Interviewer: What chemical problem does this site pose for a nanobody?

Designer: It mixes hydrophobic side chains, charged lysines and glutamates, and exposed backbone, so a binder must cover nonpolar surface without stranding polar groups. The target is a phosphoribosyltransferase domain-containing protein from Balneolaceae. All structures and binding effects here are computed, not measured.

Interviewer: The target sequence is: MKLSDHEHAVCTSCLNEKFEEAWSRKSFSSSGVLLPEGITIQHALWNFDKGGHLQELLHQLKYNRLTGVGVDLGRQLGKSLLRNSLFTERIKSEKVTLIPVPLHAKKRRMRGYNQAFHIAKGVSEVTGLHIIKQDAVLRNKNTSTQTGFSIEKRRKNIEGAFDVVSISAIEDAVCVIVDDVFTTGATTFELAANLKKAGSKEIIIATVAQA

The starting nanobody is: EVQLVESGGGLVQPGGSLRLSCAASGRLSSIAAMAWYRQAPGKGRELVAGILRGGITGYADSVKGRFTISRDNAKNTLYLQMNSLRPEDTAVYYCAAALLGEGPLWLRDPDSFNYWGQGTLVTVSS

Computed backbone of the complex, before any changes:
């Protein structure tokens, strides 16, 4: 089956030459944002280039079912994670599970796929790490758009948004939350809080971009 | 439907060296990790060394600096180079493989591993 031209737009080596890396070999937080207790690493592959090619690529991924592009981006994220010594210290000794940020049920019905899952698939193909079953963590609350909210109101808007249904893959595990873009962290921090309640040992945030 | 066959075990004096091999066959494209485990008489199986799909290696503290795990992808063979052997290294050594998607991967947990070889005996005695 032939896919749209957008899935064939850029080779992966071209992406690495074009986009500015956000992370370093030994980095707890590539963005410099203060991390809540339990989150030890925030790793983004690239800095977000407003109005640029990365922004357009991520927009196409989200809205045009470019699953192959998602997997390719995930492979690049996985390769960068394997070069981060803080991350590799965990995967050689700890139980590690990839947690793609779930879509809300309403958006899942509308879009039919989760871009974070396809990014996680690419990470898994490079690292060998397990991806949690899609029904093990659910997003129960339809959160408002975060634009224009204060930090406190954003936290209240998303509080209790996630429900951990299956604990076995999470208990005593280093959970790696996977998503396309890290901004304020509101979504990933709330997911992390629920994973911590479910018995996660440690949480890492891994995204393709940071803004 | 992965088969693992170990070889290279035997009798060696303390301070000696051995190289174990594990030939893998079958559906190898879905392997997430491979590892060497060992079981001494009266003991449970313990991790010796593992290697993840991405090339990251992990070692038991008792063997760090003495043992080296490596993988030859062209020959589908996992190796364990064992140097400076000690009597407490005496055990049956097992090759193990974990598959992608079969649950959380934890090198130290034998339940993470889906396929096992028959084992090869290593005896270190003066």
């Amino acid at each position: 089956m032939k896919l749209s031209d957008h899935e064939h737009a850029v080779c992966t080596s071209c992406l690495n030459e074009k986009f500015e890396e956000a992370w370093s070999r030994k980095s707890f937080s590539s963005s410099g944002v203060l991390l809540p207790e339990g989150i030890t690493i925030q790793h983004a592959l690239w800095n977000f280039d407003k109005g640029g090619h990365l922004q357009e690529l991520l927009h196409q991924l989200k809205y045009n079912r470019l699953t192959g592009v998602g997997v390719d981006l995930g492979r690049q994220l996985g390769k960068s994670l394997l070069r981060n010594s803080l991350f590799t210290e965990r995967i050689k000794s700890e139980k590690v599970t990839l947690i793609p940020v779930p879509l809300h049920a309403k958006k899942r019905r509308m879009r039919g796929y989760n871009q974070a899952f396809h990014i996680a698939k690419g990470v898994s193909e490079v690292t060998g790490l397990h991806i949690i079953k899609q029904d093990a963590v659910l997003r129960n609350k339809n959160t408002s758009t975060q634009t224009g909210f204060s930090i406190e109101k954003r936290r209240k808007n998303i509080e209790g948004a996630f429900d951990v249904v299956s604990i076995s893959a999470i208990e005593d595990a280093v959970c790696v939350i996977v998503d396309d873009v890290f901004t304020t962290g509101a979504t990933t921090f709330e997911l992390a809080a629920n994973l911590k309640k479910a018995g996660s040992k440690e949480i890492i945030i891994a995204t393709v971009a940071q803004a | 439907e992965v088969q693992l066959v170990e070889s290279g075990g035997g009798l060696v004096q303390p301070g000696g060296s051995l190289r174990l091999s594990c030939a893998a066959s079958g559906r190898l494209s879905s392997i997430a990790a491979m590892a060497w485990y060992r079981q001494a008489p009266g003991k449970g199986r313990e991790l010796v060394a593992g290697i993840l799909r991405g090339g990251i290696t992990g070692y038991a503290d008792s063997v760090k600096g003495r043992f080296t795990i490596s993988r030859d992808n062209a020959k589908n063979t996992l190796y364990l180079q064992m140097n400076s052997l000690r009597p407490e290294d005496t055990a049956v050594y097992y090759c193990a493989a974990a598959l992608l998607g079969e649950g959380p991967l934890w090198l130290r947990d034998p339940d993470s591993f889906n396929y096992w070889g028959q084992g090869t005996l290593v005896t270190v005695s003066s």

How do they meet?

Designer: The binder's CDR2 lies against helical target residues Thr88, Ile91 and Glu125. CDR3 meets target loops around Lys95 and His130, and all three CDRs touch target Gly128.

Interviewer: What does I56L+L105E do?

Designer: In CDR2, Ile56 rests against target Thr88 and Ile91, while Leu105 in CDR3 grazes target Glu94, Lys95, Val96 and Gly128. The variant comes out behind the parent sequence, meaning the best design so far, in the prediction. It has no reliable pose, and either the altered branching or the added charge could be responsible.

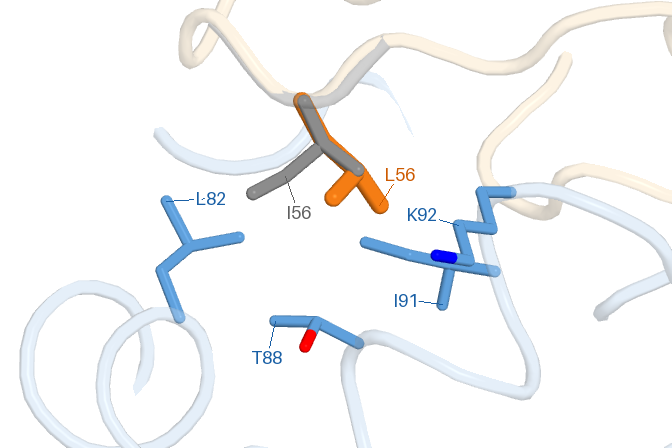
I56L is overlaid on the earlier pose near target Leu82, Thr88, Ile91 and Lys92, with the old side chain gray, the new one orange and target residues blue. In every panel, a dashed line is a polar contact in that particular model; a bond that most other predictions lack is treated as absent in the text.

Interviewer: And L105D alone?

Designer: This replaces the same lightly touching leucine with a short acid, and predicted affinity falls. The new contacts are uncertain, but a carboxylate may be poorly suited to a spot near target Glu94 and Val96.

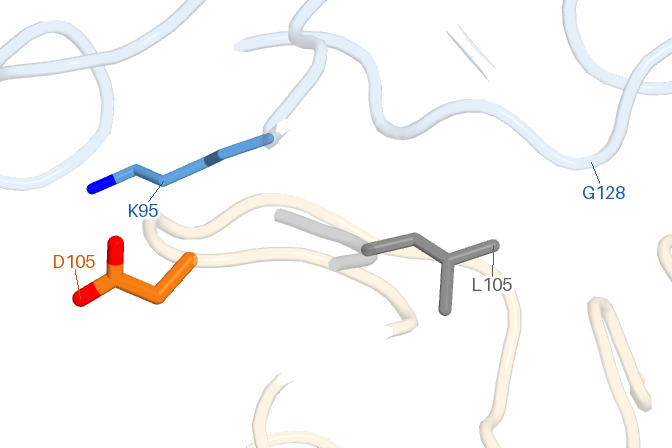
L105D is overlaid on the earlier pose beside target Lys95 and Gly128.

Interviewer: How about G103P+L105T?

Designer: Along with Leu105, this changes Gly103 in CDR3, whose backbone hydrogen-bonds to target His130. The pair is expected to hurt, and no dependable binding geometry emerges. Proline restricts the backbone and removes its amide hydrogen, while threonine adds polarity, but their effects cannot be separated.

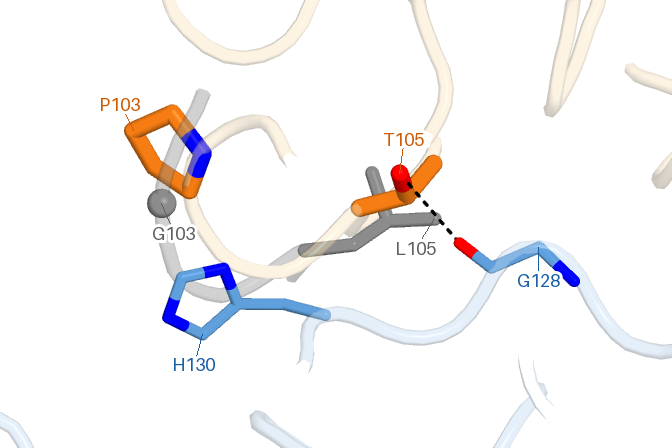
G103P+L105T is shown with target Gly128 and His130.

Interviewer: What happens with L107N?

Designer: Leu107 in CDR3 only brushes target Lys92. Asparagine there is predicted to destabilize the complex, leaving the pose unresolved. Perhaps the leucine supports its own loop through hydrophobic packing that a small amide cannot supply.

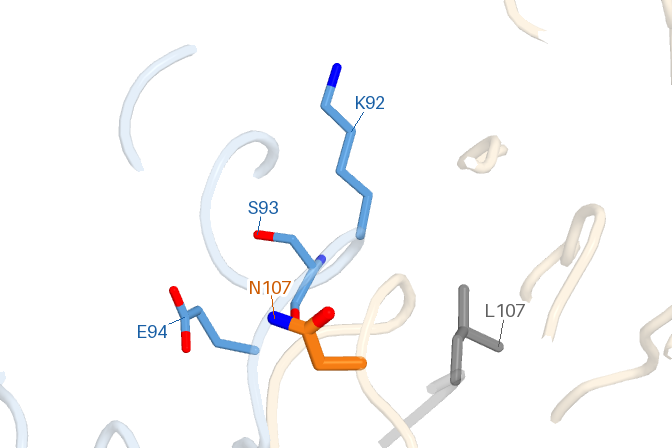
L107N is overlaid on the earlier pose near target Lys92, Ser93 and Glu94.

Interviewer: How does L52F+I56V fare?

Designer: Both old CDR2 residues contact target Ile91, and Ile56 also meets target Thr88. Predicted affinity rises, and this becomes the parent sequence. Phe52 and Val56 keep those contacts, and Val56 adds target Lys92. A larger ring and a smaller branched side chain may fit this helix better together, though neither can take the credit alone.

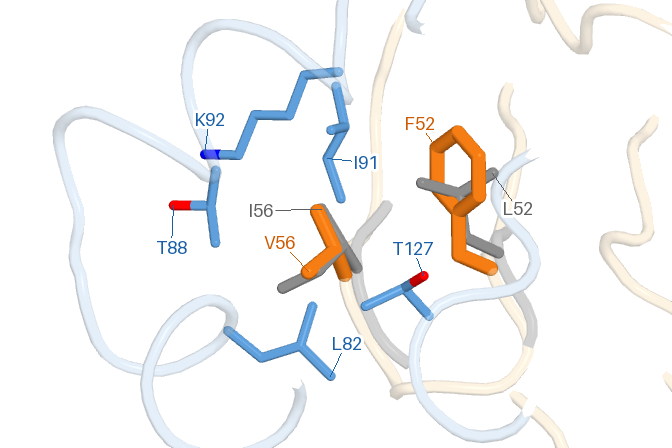
L52F+I56V is shown with target Leu82, Thr88, Ile91, Lys92 and Thr127.

Interviewer: What about A32I+R53H?

Designer: Ala32 in CDR1 sits against target Gly128. Arg53 in CDR2 hydrogen-bonds to the backbone of target Glu125 and lies along target Thr127 and Gly128. The variant comes out far behind in the prediction and cannot be placed reliably. Isoleucine may crowd a close approach, histidine may fall short of the backbone that arginine reaches, or both.

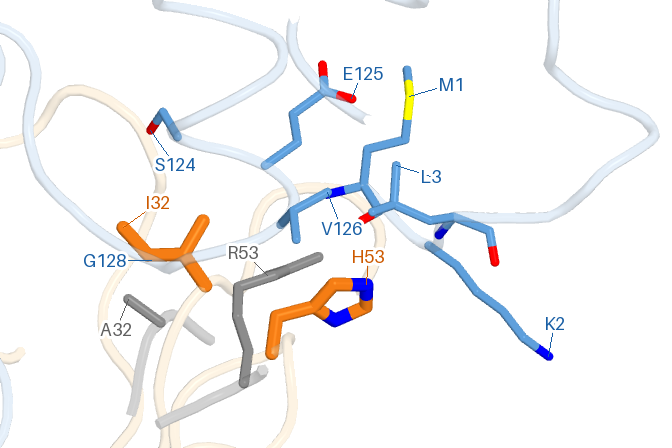
A32I+R53H is shown with target residues including Ser124, Glu125, Val126 and Gly128.

Interviewer: And G101H?

Designer: Gly101 in CDR3 makes a glancing contact with target His130. Histidine is expected to hurt binding. With no trustworthy pose, I can only suggest that the loop needs glycine's small size or flexibility.

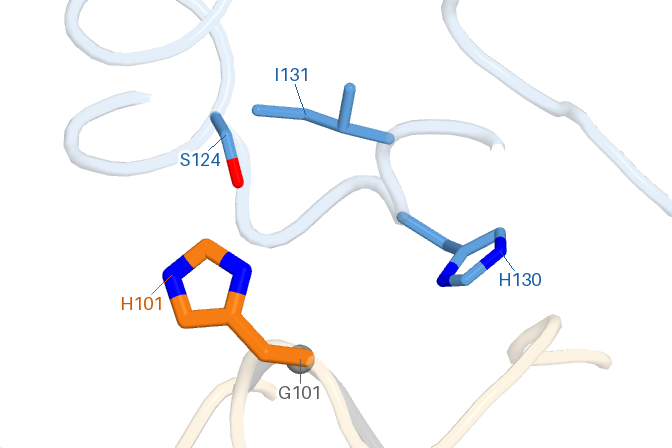
G101H is shown with target Ser124, His130 and Ile131.

Interviewer: What does R108N do?

Designer: Arg108, also in CDR3, just reaches target Ser93. Predicted affinity falls sharply, and the variant's placement is uncertain. So faint a contact does not explain the loss, though arginine might contribute through its charge or by shaping the loop.

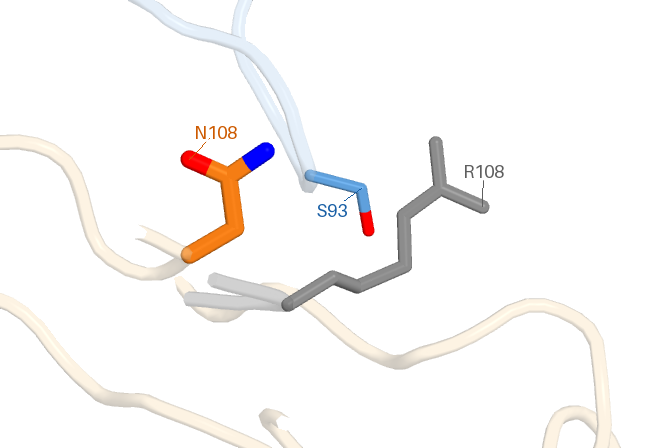
R108N is shown with target Ser93.

Interviewer: How does L107N behave in the current parent sequence?

Designer: Leu107 still only skims target Lys92. This time the replacement is predicted to destabilize the complex greatly, again without a settled pose. A loss in both backgrounds suggests that the leucine matters beyond its direct contact.

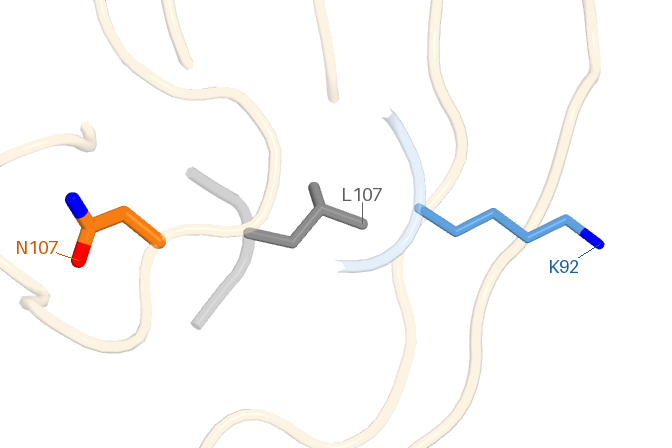
L107N is overlaid on the earlier pose beside target Lys92.

Interviewer: What about W106K?

Designer: Trp106 in CDR3 hydrogen-bonds to the backbone of target Ser93 and leans on target Glu94 and Lys95. Predicted affinity rises greatly, and the replacement is carried forward. Lys106 keeps only the contact with target Lys95, so the contacts do not explain the gain. A flexible, positive side chain may suit this polar loop near target Glu94 better than a bulky ring, although no salt bridge is modelled.

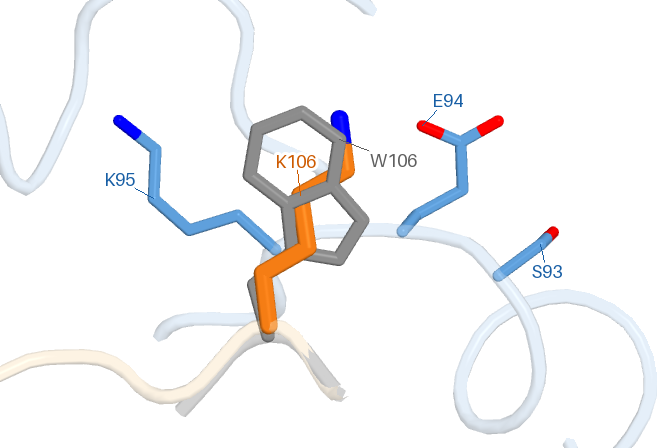
W106K is shown with target Ser93, Glu94 and Lys95.

Interviewer: And L105V?

Designer: Leu105 now lightly touches target Glu94, Lys95 and Val96. Valine comes out ahead in the prediction and joins the parent sequence. It keeps those faint contacts. Elsewhere, binder Gly103 regains its backbone hydrogen bond to target His130, which the preceding parent sequence lacks, and binder Arg53 loses contact with target Thr127. A compact, nonpolar, beta-branched residue may settle the loop in a way that aspartate does not.

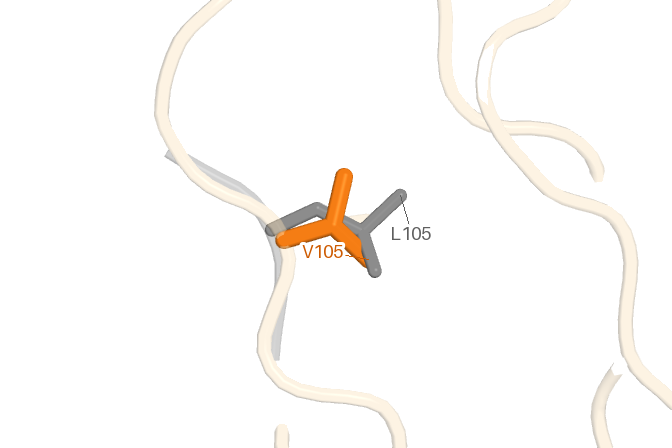
L105V is shown with no target residue close enough to be drawn.

Interviewer: What happens with F52I?

Designer: Phe52 in CDR2 lies against target Ile91. Isoleucine is expected to hurt considerably. It still contacts target Ile91, but the hydrogen bond between binder Gly103 and target His130 disappears. The ring's shape may help seat the nanobody so that CDR3 also lines up.

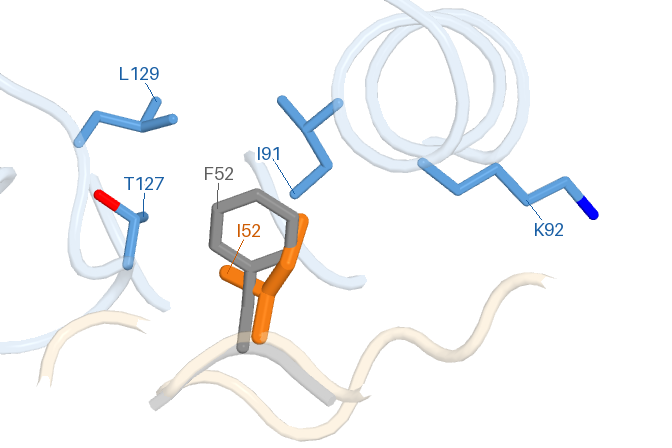
F52I is shown with target Ile91, Lys92, Thr127 and Leu129.

Interviewer: How does L28T fare?

Designer: Leu28 in CDR1 has no persistent contact with the target. The replacement is predicted to stabilize the complex and is kept. Thr28 has no lasting contact either, so any explanation is indirect, perhaps a more favorable CDR1 conformation.

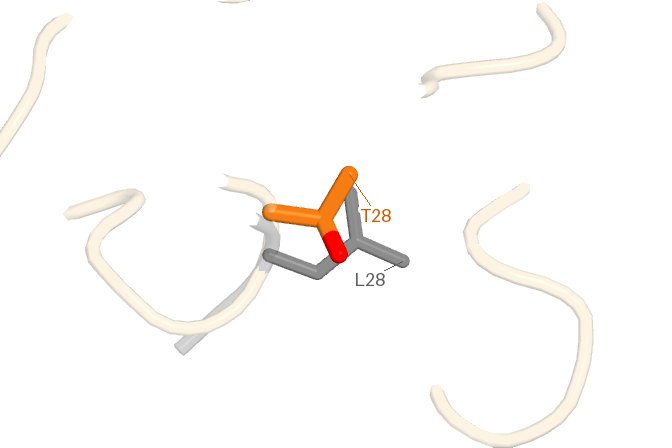
L28T is shown with no target residue near enough to be drawn.

Interviewer: What about G54S?

Designer: Gly54 in CDR2 forms a backbone-to-backbone hydrogen bond with target Val126. With serine, predicted affinity falls steeply. Ser54 touches target Leu82 and Thr127, but the hydrogen bond is gone. Even a small side chain may push the two backbones out of alignment.

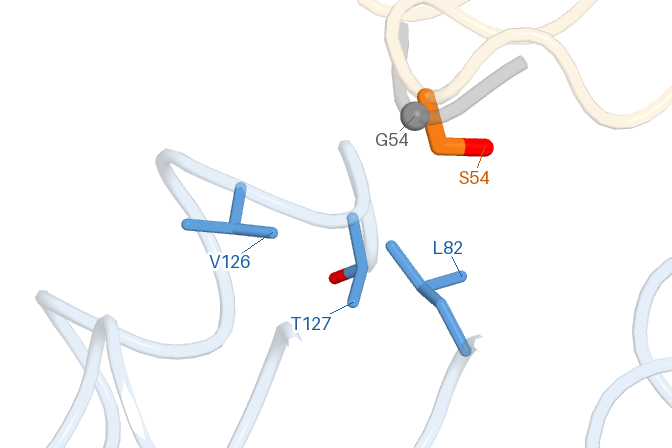
G54S is shown with target Leu82, Val126 and Thr127.

Interviewer: And V105W?

Designer: Val105 in CDR3 grazes target Glu94, Lys95 and Val96. Tryptophan comes out far behind in the prediction, even though it presses against target Gly128 and hydrogen-bonds to its backbone. Accommodating the large ring may distort the loop at a cost greater than those contacts repay.

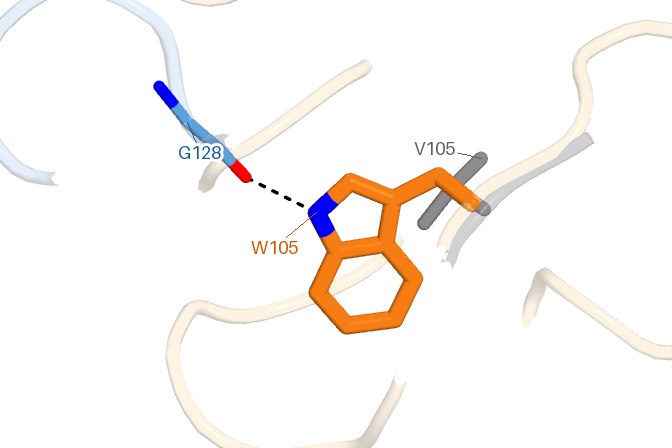
V105W is shown with target Gly128.

Interviewer: Which design ranks highest overall?

Designer: The one carrying L28T+L52F+I56V+L105V+W106K. It comes out far ahead of the start in the prediction, with a confidently modelled interface.

Its sequence is: EVQLVESGGGLVQPGGSLRLSCAASGRTSSIAAMAWYRQAPGKGRELVAGIFRGGVTGYADSVKGRFTISRDNAKNTLYLQMNSLRPEDTAVYYCAAALLGEGPVKLRDPDSFNYWGQGTLVTVSS

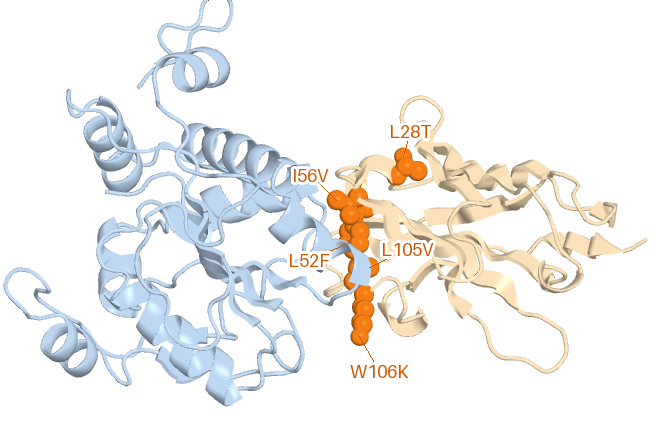
The final complex has the target in pale blue and the binder in pale orange, with side chains that differ from the start as orange spheres.

Interviewer: What does this target want from a binder?

Designer: The predictions favor hydrophobic packing on the target helix around Ile91, using aromatic Phe52 paired with compact Val56. They also favor hydrogen bonds from binder Arg53 to the backbone of target Glu125, from binder Gly54 to target Val126, and from binder Gly103 to target His130. The binder's Ala32 and Leu100 cover target Gly128, while its Pro104 meets target Lys95, His130 and Ala169.

At binder position 106 they prefer lysine to tryptophan, and in the final model it lies against target Glu94 and Lys95. Binder residues with little or no contact count too: the predictions favor small nonpolar Val105, flexible Gly101, hydrophobic Leu107, long cationic Arg108 and polar Thr28. They disfavor aspartate or a bulky ring at 105, isoleucine at 52, asparagine at 107 or 108, and the side chains tried in place of glycine at 54 and 101.